# Mutating a nanobody against a PilZ domain-containing protein

The target was a PilZ domain-containing protein from Sphingomonadaceae.

Target sequence, possibly a single domain: MASRWRRRRVCELRAEGMAQMVALRDISGSGARLDTRHPPALGAQVELRHPHAGSIIARVSEIGEGEIRISFDRQEGSVAFALGAIAADMTRD

Starting nanobody, numbered sequentially along the chain: QVQLQESGGGLVQAGGSLRLSCAASGNTFNIFLMGWYRQAPGKERELVASIISGGSTFYADSVKGRFTISRDNAKNTVYLQMNSLKPEDTAVYYCAALKSDSDLSYFFNGDGQNYWGQGTQVTVSS

This is the structural model for those sequences.
Amino acid sequence: MASRWRRRRVCELRAEGMAQMVALRDISGSGARLDTRHPPALGAQVELRHPHAGSIIARVSEIGEGEIRISFDRQEGSVAFALGAIAADMTRD
Amino acid sequence: QVQLQESGGGLVQAGGSLRLSCAASGNTFNIFLMGWYRQAPGKERELVASIISGGSTFYADSVKGRFTISRDNAKNTVYLQMNSLKPEDTAVYYCAALKSDSDLSYFFNGDGQNYWGQGTQVTVSS
Repeated sequence: MASRWRRRRVCELRAEGMAQMVALRDISGSGARLDTRHPPALGAQVELRHPHAGSIIARVSEIGEGEIRISFDRQEGSVAFALGAIAADMTRD
Repeated sequence: QVQLQESGGGLVQAGGSLRLSCAASGNTFNIFLMGWYRQAPGKERELVASIISGGSTFYADSVKGRFTISRDNAKNTVYLQMNSLKPEDTAVYYCAALKSDSDLSYFFNGDGQNYWGQGTQVTVSS
């Protein structure tokens, strides 16, 4: 069944002195998966900016085809960010 | 099925306070997230505050320090204490709930069922 979620929320990813727009695919308290065609380097520190949930510092932990996984460092900050993203991207029937 | 009933809206002068309540009834097991959203005329609905079953909260920047969300699990009720109200807070406030077996230990991919209340009007006069 189709998700009741806003499809692929566009977020800003800042890395290596540059910014790009990415799509937020999935999120947890420990990380996120993002669609991008221009992955930062593995291990790079990045900042993910969600239009409604604020920003969080993370590191690139995995690079795949057309996507990356980033990991969050702080439990309280990462939990709040993930909750905000989940809640802000809920859709109405 | 889950039903959500908001209450506590009304007219208040700027600087005043209101407390919104949202009671959930029906099949209320595994409600992961409850939250408050608002929509002013001509604007998109926006998240105000949310809380998960473990007690973690999120607040929109525009309400931090002024609004407090809390949850009474025994009553399946979520509250929004709104202090220092501004005319910009004028909106219809909606309660929403997300039922999901997910928690924040795994990637949340949008699984679950969303439920929305009918809304309660909050009007803040200058």

Every structure and every effect on binding described here was computed, not measured.

1. Changing the binder's aspartate 101 to glutamate, in CDR3, left predicted binding about the same. Neither side chain made lasting contact with the target, so the longer acid apparently had nothing to reach. The starting design was retained.

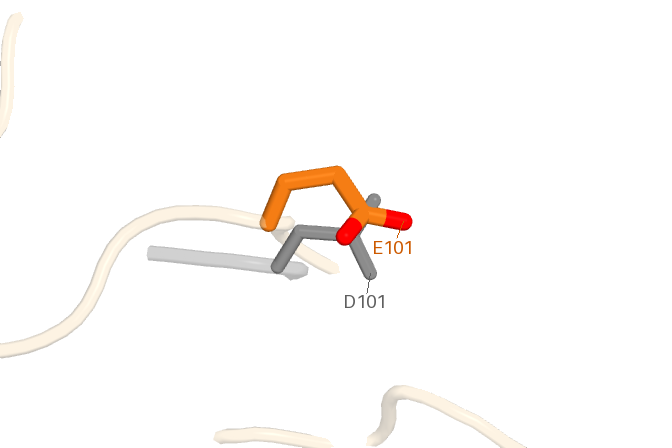
Aspartate 101 (gray) to glutamate (orange), with no target residue (blue in these close-ups) near enough to draw. Here and below, any dashes link polar atoms that lie close in one sampled model; the text follows the consensus of the predictions, so the two can differ.

2. Mutating asparagine 114 to arginine, in CDR3, was predicted to improve binding. Asparagine had rested against target Met90 and hydrogen-bonded to the backbone of Thr91. Arginine lay against target Met90 and Arg92 and bonded to both backbones. Its reach and hydrogen-bond donors probably outweighed the nearby positive charge of Arg92. This candidate became the best design so far.

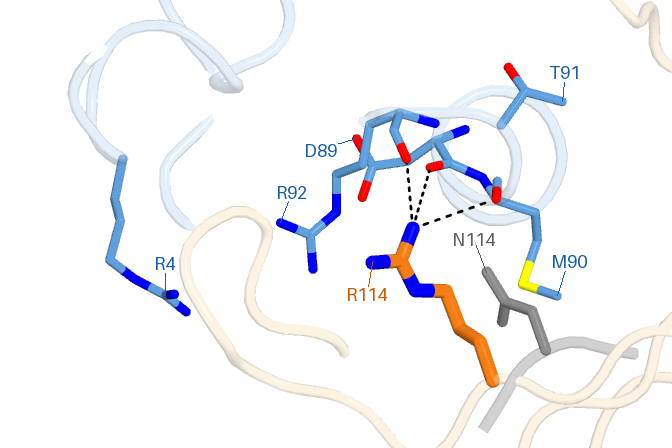
Asparagine 114 to arginine, with target Asp89, Met90, Thr91 and Arg92.

3. Changing arginine 114 to glutamate was strongly disfavored by the calculation. No reliable binding arrangement emerged, so contacts could not be compared. Although an acid might seem suited to target Arg92, glutamate cannot donate hydrogen bonds to backbone carbonyls, which may have mattered more. Arginine stayed.

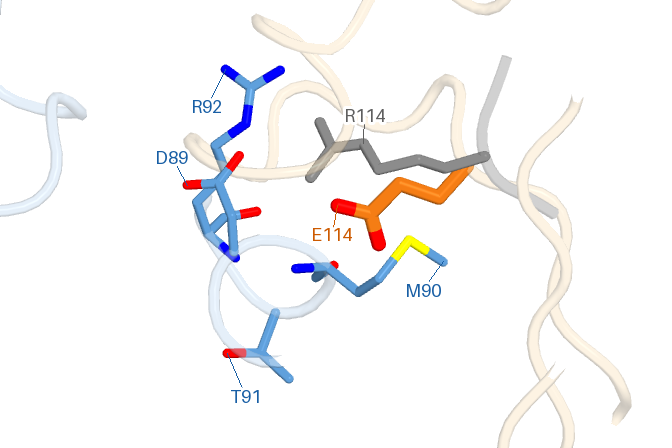
Arginine 114 to glutamate, overlaid on the earlier pose, with target Asp89 through Arg92.

4. With phenylalanine 58 to isoleucine in CDR2, plus tyrosine 106 to phenylalanine and glycine 110 to arginine in CDR3, the modelled interaction became much weaker. Ile58 kept target Leu83 but lost Ala53 and Gly84. Phe106, lacking the hydroxyl, lost the hydrogen bond to target Asp89, and its backbone pairing with Ile27 went too. Arg110 gave up glycine's backbone bond to target Arg92. Any of these losses could have contributed, and the candidate was dropped.

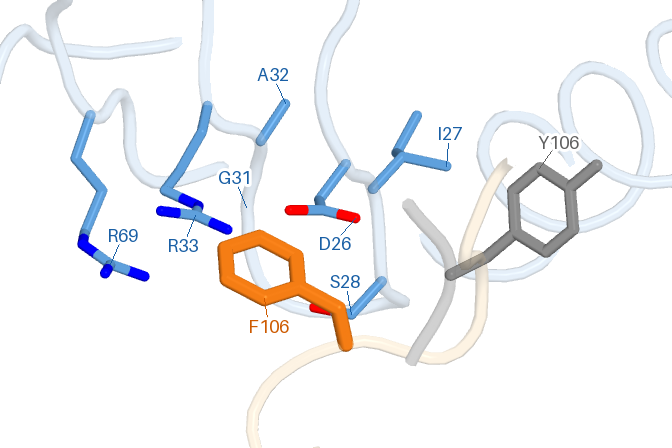
Tyrosine 106 to phenylalanine, with the old binder overlaid on the new pose near target Asp26, Ile27 and Ser28.

5. Mutating aspartate 111 to tyrosine, in CDR3, was predicted to impair binding. Aspartate had no stable partner, and the ring only grazed target Arg4. Meanwhile binder Leu104 lost its backbone bond to target Gly29, suggesting a disturbance along the loop. Aspartate was kept.

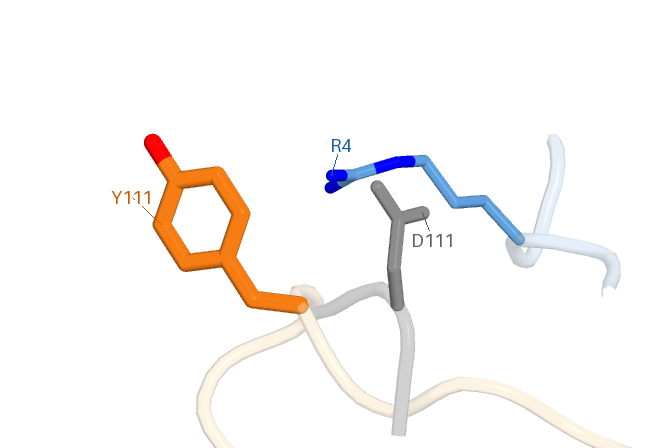
Aspartate 111 to tyrosine, with target Arg4.

6. Leucine 33 to isoleucine in CDR1, together with serine 56 to leucine in CDR2, was favored by the calculation. Ile33 held target Leu83 and exchanged Ala87 for Ile86. Where serine had only skimmed the target helix, Leu56 settled against its Glu76, Val79 and Ala80. Binder Asp103 also took over the backbone bond to target Gly29. Fuller coverage of this largely nonpolar helix plausibly helped, though neither mutation was tested alone. Both joined Arg114 in the best design so far.

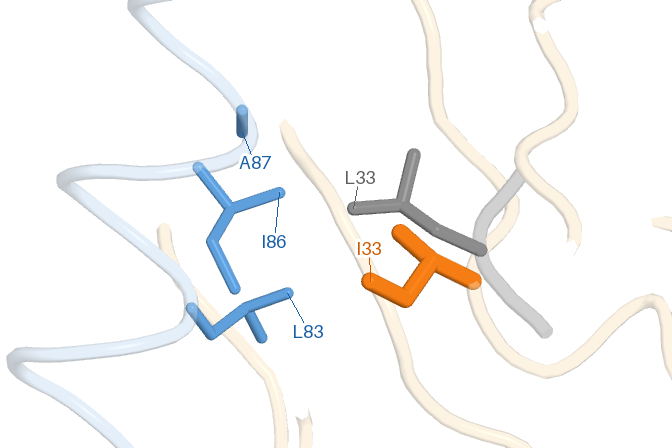
Leucine 33 to isoleucine, with target Leu83, Ile86 and Ala87.

7. Combining threonine 57 to valine in CDR2 with aspartate 103 to asparagine in CDR3 greatly weakened the modelled interaction. Position 57 remained at the fringe of target Leu83, but Asn103 lost the bond to target Gly29, and binder Ser50 left Leu83. Because that bond joined two backbones, any side-chain effect was presumably indirect, through loop shape. Neither mutation was kept.

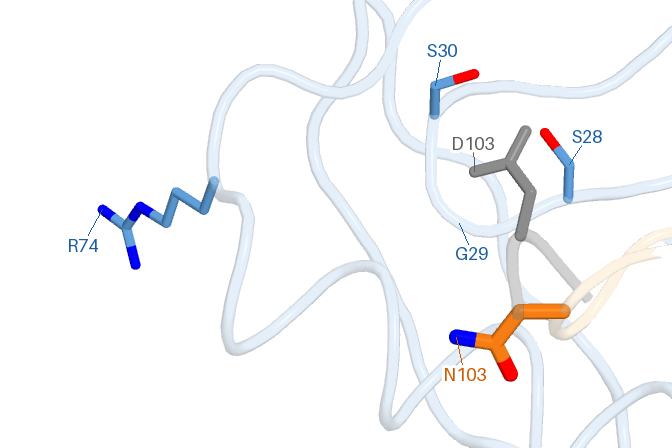
Aspartate 103 to asparagine, with target Ser28, Gly29, Ser30 and Arg74.

8. Changing leucine 104 to isoleucine, in CDR3, was predicted to impair binding severely. Leucine had touched target Leu83, while isoleucine added Val79, Ala82 and Ile86 and took the Gly29 bond from binder Asp103. Elsewhere, binder Ser50 lost target Leu83, and binder Phe108 lost target Arg9. These contacts do not readily explain so large a penalty, though branching near the backbone may have strained the loop. Leucine stayed.

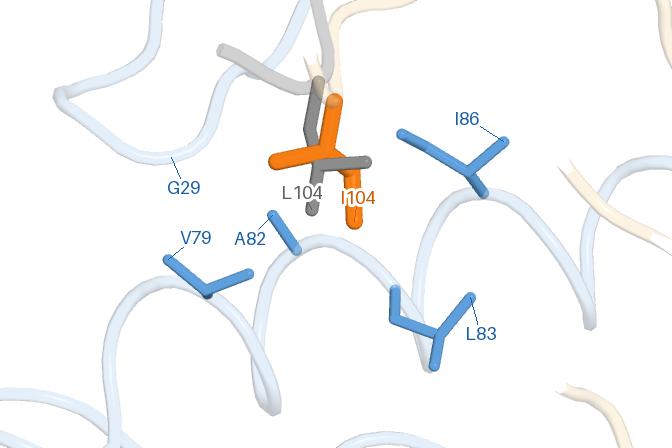
Leucine 104 to isoleucine, with target Gly29, Val79, Ala82, Leu83 and Ile86.

9. Isoleucine 51 to valine and leucine 56 to alanine in CDR2, with phenylalanine 108 to methionine in CDR3, left the modelled interaction essentially unchanged. Val51 was peripheral, and Ala56 surrendered most of leucine's helix contact. Met108 preserved contact with target Arg9, Leu24 and Asp89 and the backbone pairing with Arg25, trading Asp26 and Ile27 for Ala85 and a bond to Arg92. Gains may have offset losses. The best design so far stood.

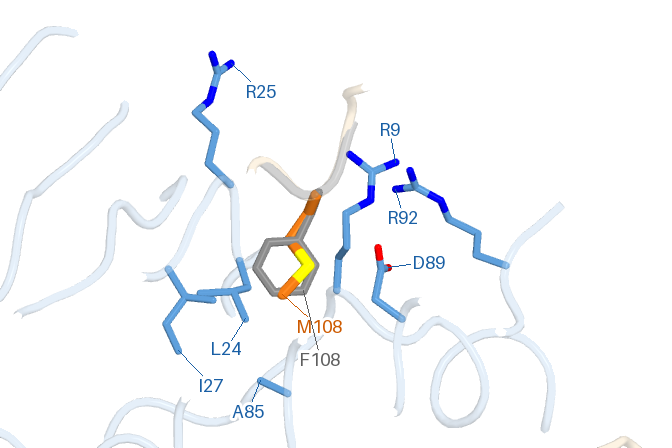
Phenylalanine 108 to methionine, with target Arg9, Leu24, Arg25, Ala85 and Asp89.

10. A candidate carrying isoleucine 51 to valine, alanine 96 to phenylalanine and arginine 114 to lysine was heavily disfavored by the calculation. Phe96, at the base of CDR3, pressed against target Met90. Lys114 also touched Met90 but lost arginine's bond to its backbone and the contact with target Arg92. Positive charge alone may not suffice there, although the bulky new ring could equally have been responsible. All three were discarded.

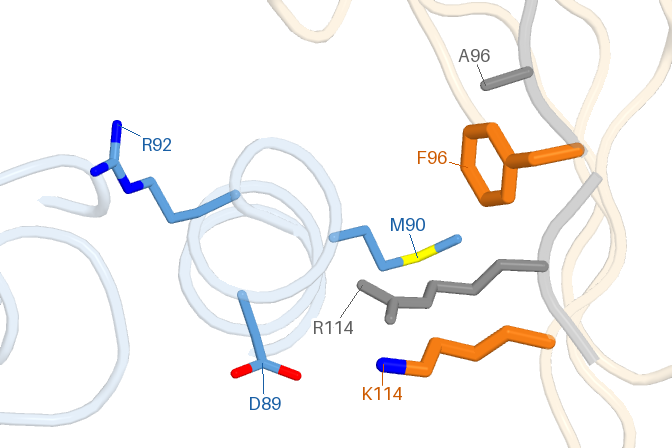
Arginine 114 to lysine and alanine 96 to phenylalanine, with target Asp89, Met90 and Arg92.

11. With isoleucine 33 to methionine and aspartate 103 to proline, the modelled interaction got weaker. Met33 extended its contacts to target Ala87 and Met90, but Pro103 lost the bond to target Gly29. Proline restricts the backbone and lacks an amide hydrogen, which may have cost more than methionine added. The pair was not carried forward.

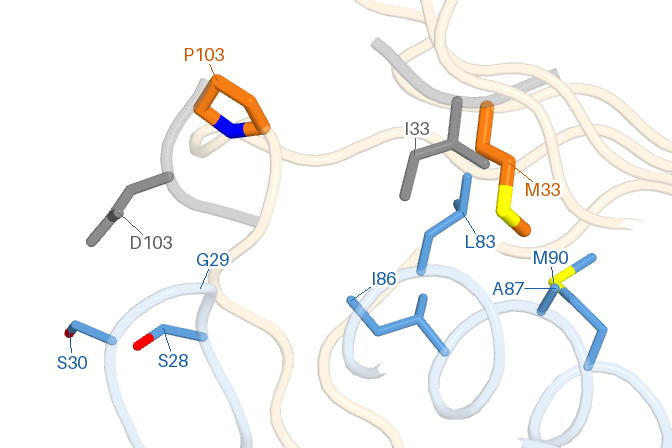
Isoleucine 33 to methionine and aspartate 103 to proline, with target Gly29, Leu83, Ile86, Ala87 and Met90.

12. Asparagine 109 to tyrosine and arginine 114 to tyrosine, both in CDR3, were together predicted to impair binding greatly. Asn109 had only brushed target Arg7 and Arg8, whereas Arg114 had engaged target Met90 and Arg92. The candidate could not be placed reliably on the target, leaving the cause uncertain, and it was set aside.

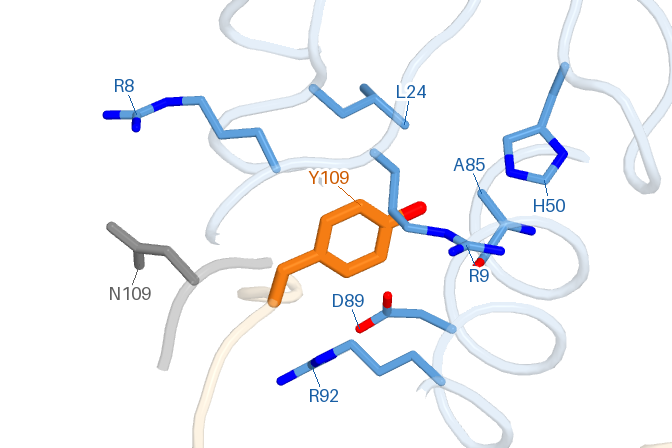
Asparagine 109 to tyrosine, overlaid on the earlier pose, with target Arg8, Arg9, Leu24 and Asp89.

13. Phenylalanine 58 to methionine, aspartate 103 to glutamate and aspartate 111 to tyrosine made the modelled interaction far weaker. Met58 lost target Ala53, and Glu103 lost the bond to target Gly29 despite keeping its charge. Tyr111 reached target Arg6, but binder Tyr106 parted from target Asp89. New contact at the edge apparently could not repay these losses, and none of the mutations was retained.

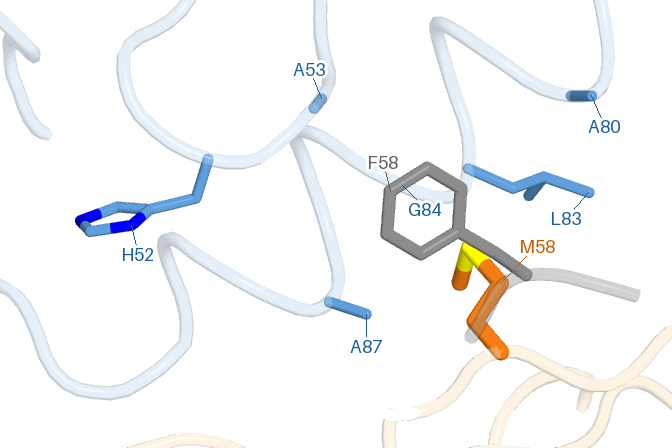
Phenylalanine 58 to methionine, with target His52, Ala53, Leu83 and Gly84.

14. Serine 105 to arginine, phenylalanine 107 to histidine and glycine 112 to aspartate, all in CDR3, were jointly predicted to improve binding. The contacts do not explain why: position 105 still skimmed target Ile27 and Ser28, position 107 still lay against target Asp26, and position 112 had no lasting partner. A more polar ring and a positive charge might suit the acidic Asp26, but no mutation was isolated. All three entered the best design so far.

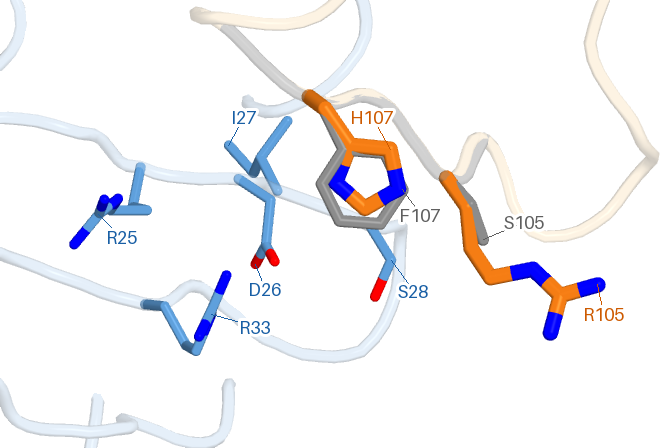
Phenylalanine 107 to histidine and serine 105 to arginine, with target Arg25 through Ser28 and Arg33.

15. Mutating leucine 104 to serine was strongly disfavored by the calculation. Leucine by now covered target Val79, Leu83 and Ile86, and the small polar serine left that patch, probably sacrificing hydrophobic burial. The binder's backbone bonds to target Gly29 and Arg92 also disappeared. A new salt bridge from binder Arg105 to target Asp26 did not compensate, so leucine remained.

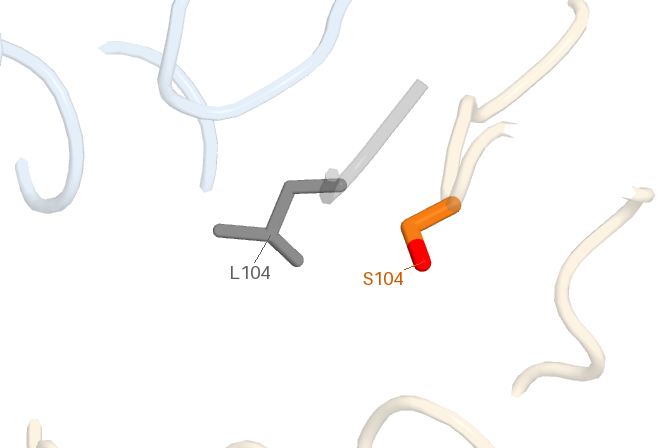
Leucine 104 to serine, with the old binder overlaid on the new pose and no target residue near enough to draw.

16. After isoleucine 51 to arginine, phenylalanine 108 to serine and asparagine 109 to leucine, the modelled interaction weakened sharply. Phe108 had spanned the target's Leu24 to Ile27 strand and its helix at Ala85 and Asp89, whereas serine hardly reached the strand. The binder shifted, with Leu109 meeting target Ile86 and Asp89 and Arg51 finding no partner. Losing the large side chain at 108 is a plausible but unproven cause. The candidate was dropped.

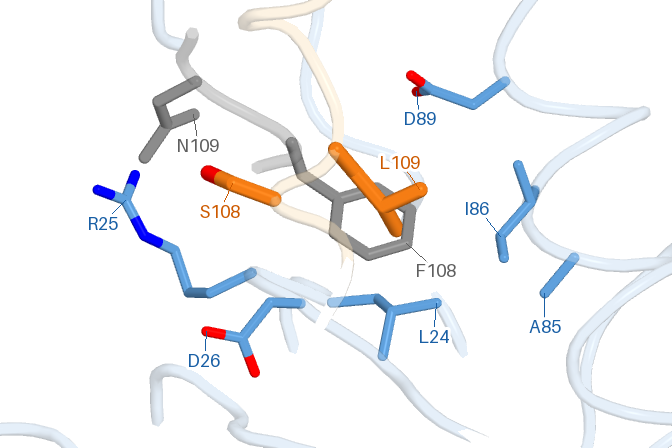
Phenylalanine 108 to serine and asparagine 109 to leucine, with the old binder overlaid on the new pose near target Arg25, Asp26, Ile86 and Asp89.

17. Leucine 56 to tyrosine, asparagine 109 to glycine and arginine 114 to asparagine were together predicted to impair binding. Tyr56 kept target Val79 but lost Ala80, and position 109 stayed marginal. Asn114 lost target Arg92 and scarcely met Met90, consistent with arginine's earlier advantage, though the other mutations may have contributed. None was adopted.

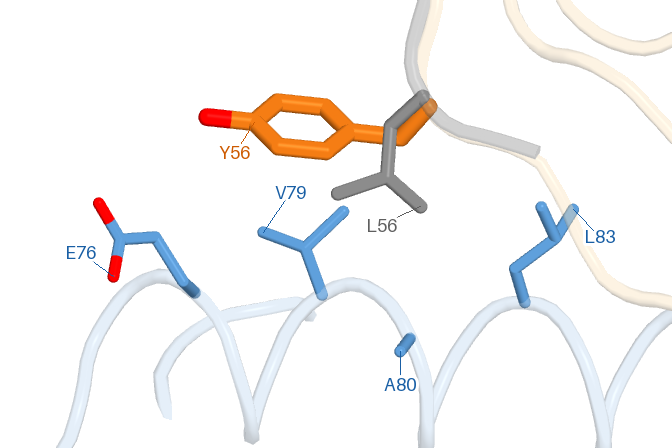
Leucine 56 to tyrosine, with target Glu76, Val79, Ala80 and Leu83.

18. Pairing aspartate 103 to leucine with glycine 110 to arginine was disfavored by the calculation. Arg110 preserved the backbone bond to target Arg92, but Leu103 lost the one to target Gly29, and binder Leu104 slipped off target Val79. Binder Arg105 gained a salt bridge to target Asp26 while approaching the like-charged Arg69. A rearranged loop may explain the cost, and the pair was not kept.

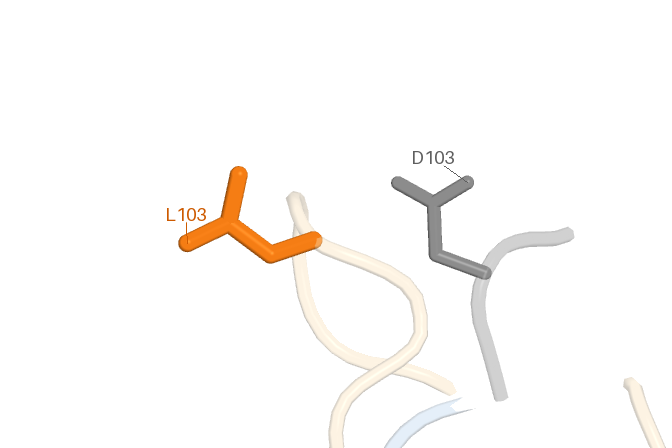
Aspartate 103 to leucine, with the old binder overlaid on the new pose and no target residue near enough to draw.

Candidate 14 was the best overall, carrying Ile33, Leu56, Arg105, His107, Asp112 and Arg114. Its interface was modelled with confidence, and it was predicted to bind far better than the starting nanobody.

Final sequence: QVQLQESGGGLVQAGGSLRLSCAASGNTFNIFIMGWYRQAPGKERELVASIISGGLTFYADSVKGRFTISRDNAKNTVYLQMNSLKPEDTAVYYCAALKSDSDLRYHFNGDDQRYWGQGTQVTVSS

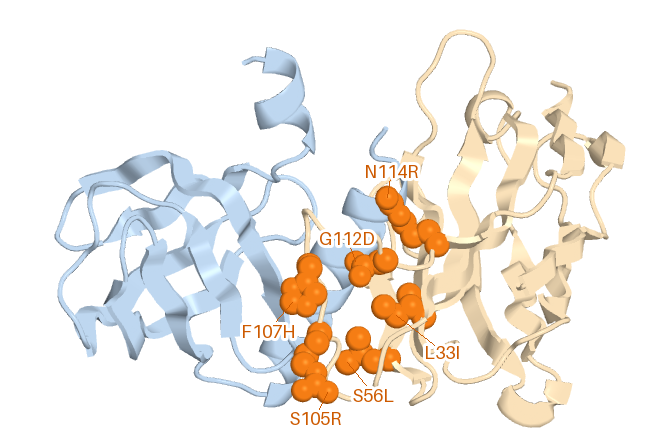
The final complex, with the target pale blue, the binder pale orange and side chains that differ from the start as orange spheres.

Against this target, the predictions favored nonpolar coverage of the helix from Val79 to Thr91. Binder Ile33, Ile52, Leu56, Phe58, Leu98 and Leu104 supplied it, supported by framework Tyr37, Leu47 and Trp116. They also favored a CDR3 whose backbone paired with target Gly29, Ile27 and Arg25 through binder Asp103, Tyr106 and Phe108. The clearest side-chain preferences were leucine at 104 and arginine at 114. Combined mutations suggested, less firmly, phenylalanine at 58, aspartate at 103, a tyrosine at 106 to bond with target Asp89, and a large nonpolar residue at 108.

The calculations argued against isoleucine or serine at 104, tyrosine at 111 and glutamate at 114, and more generally against added contacts that came at the expense of CDR3's existing hold on the target.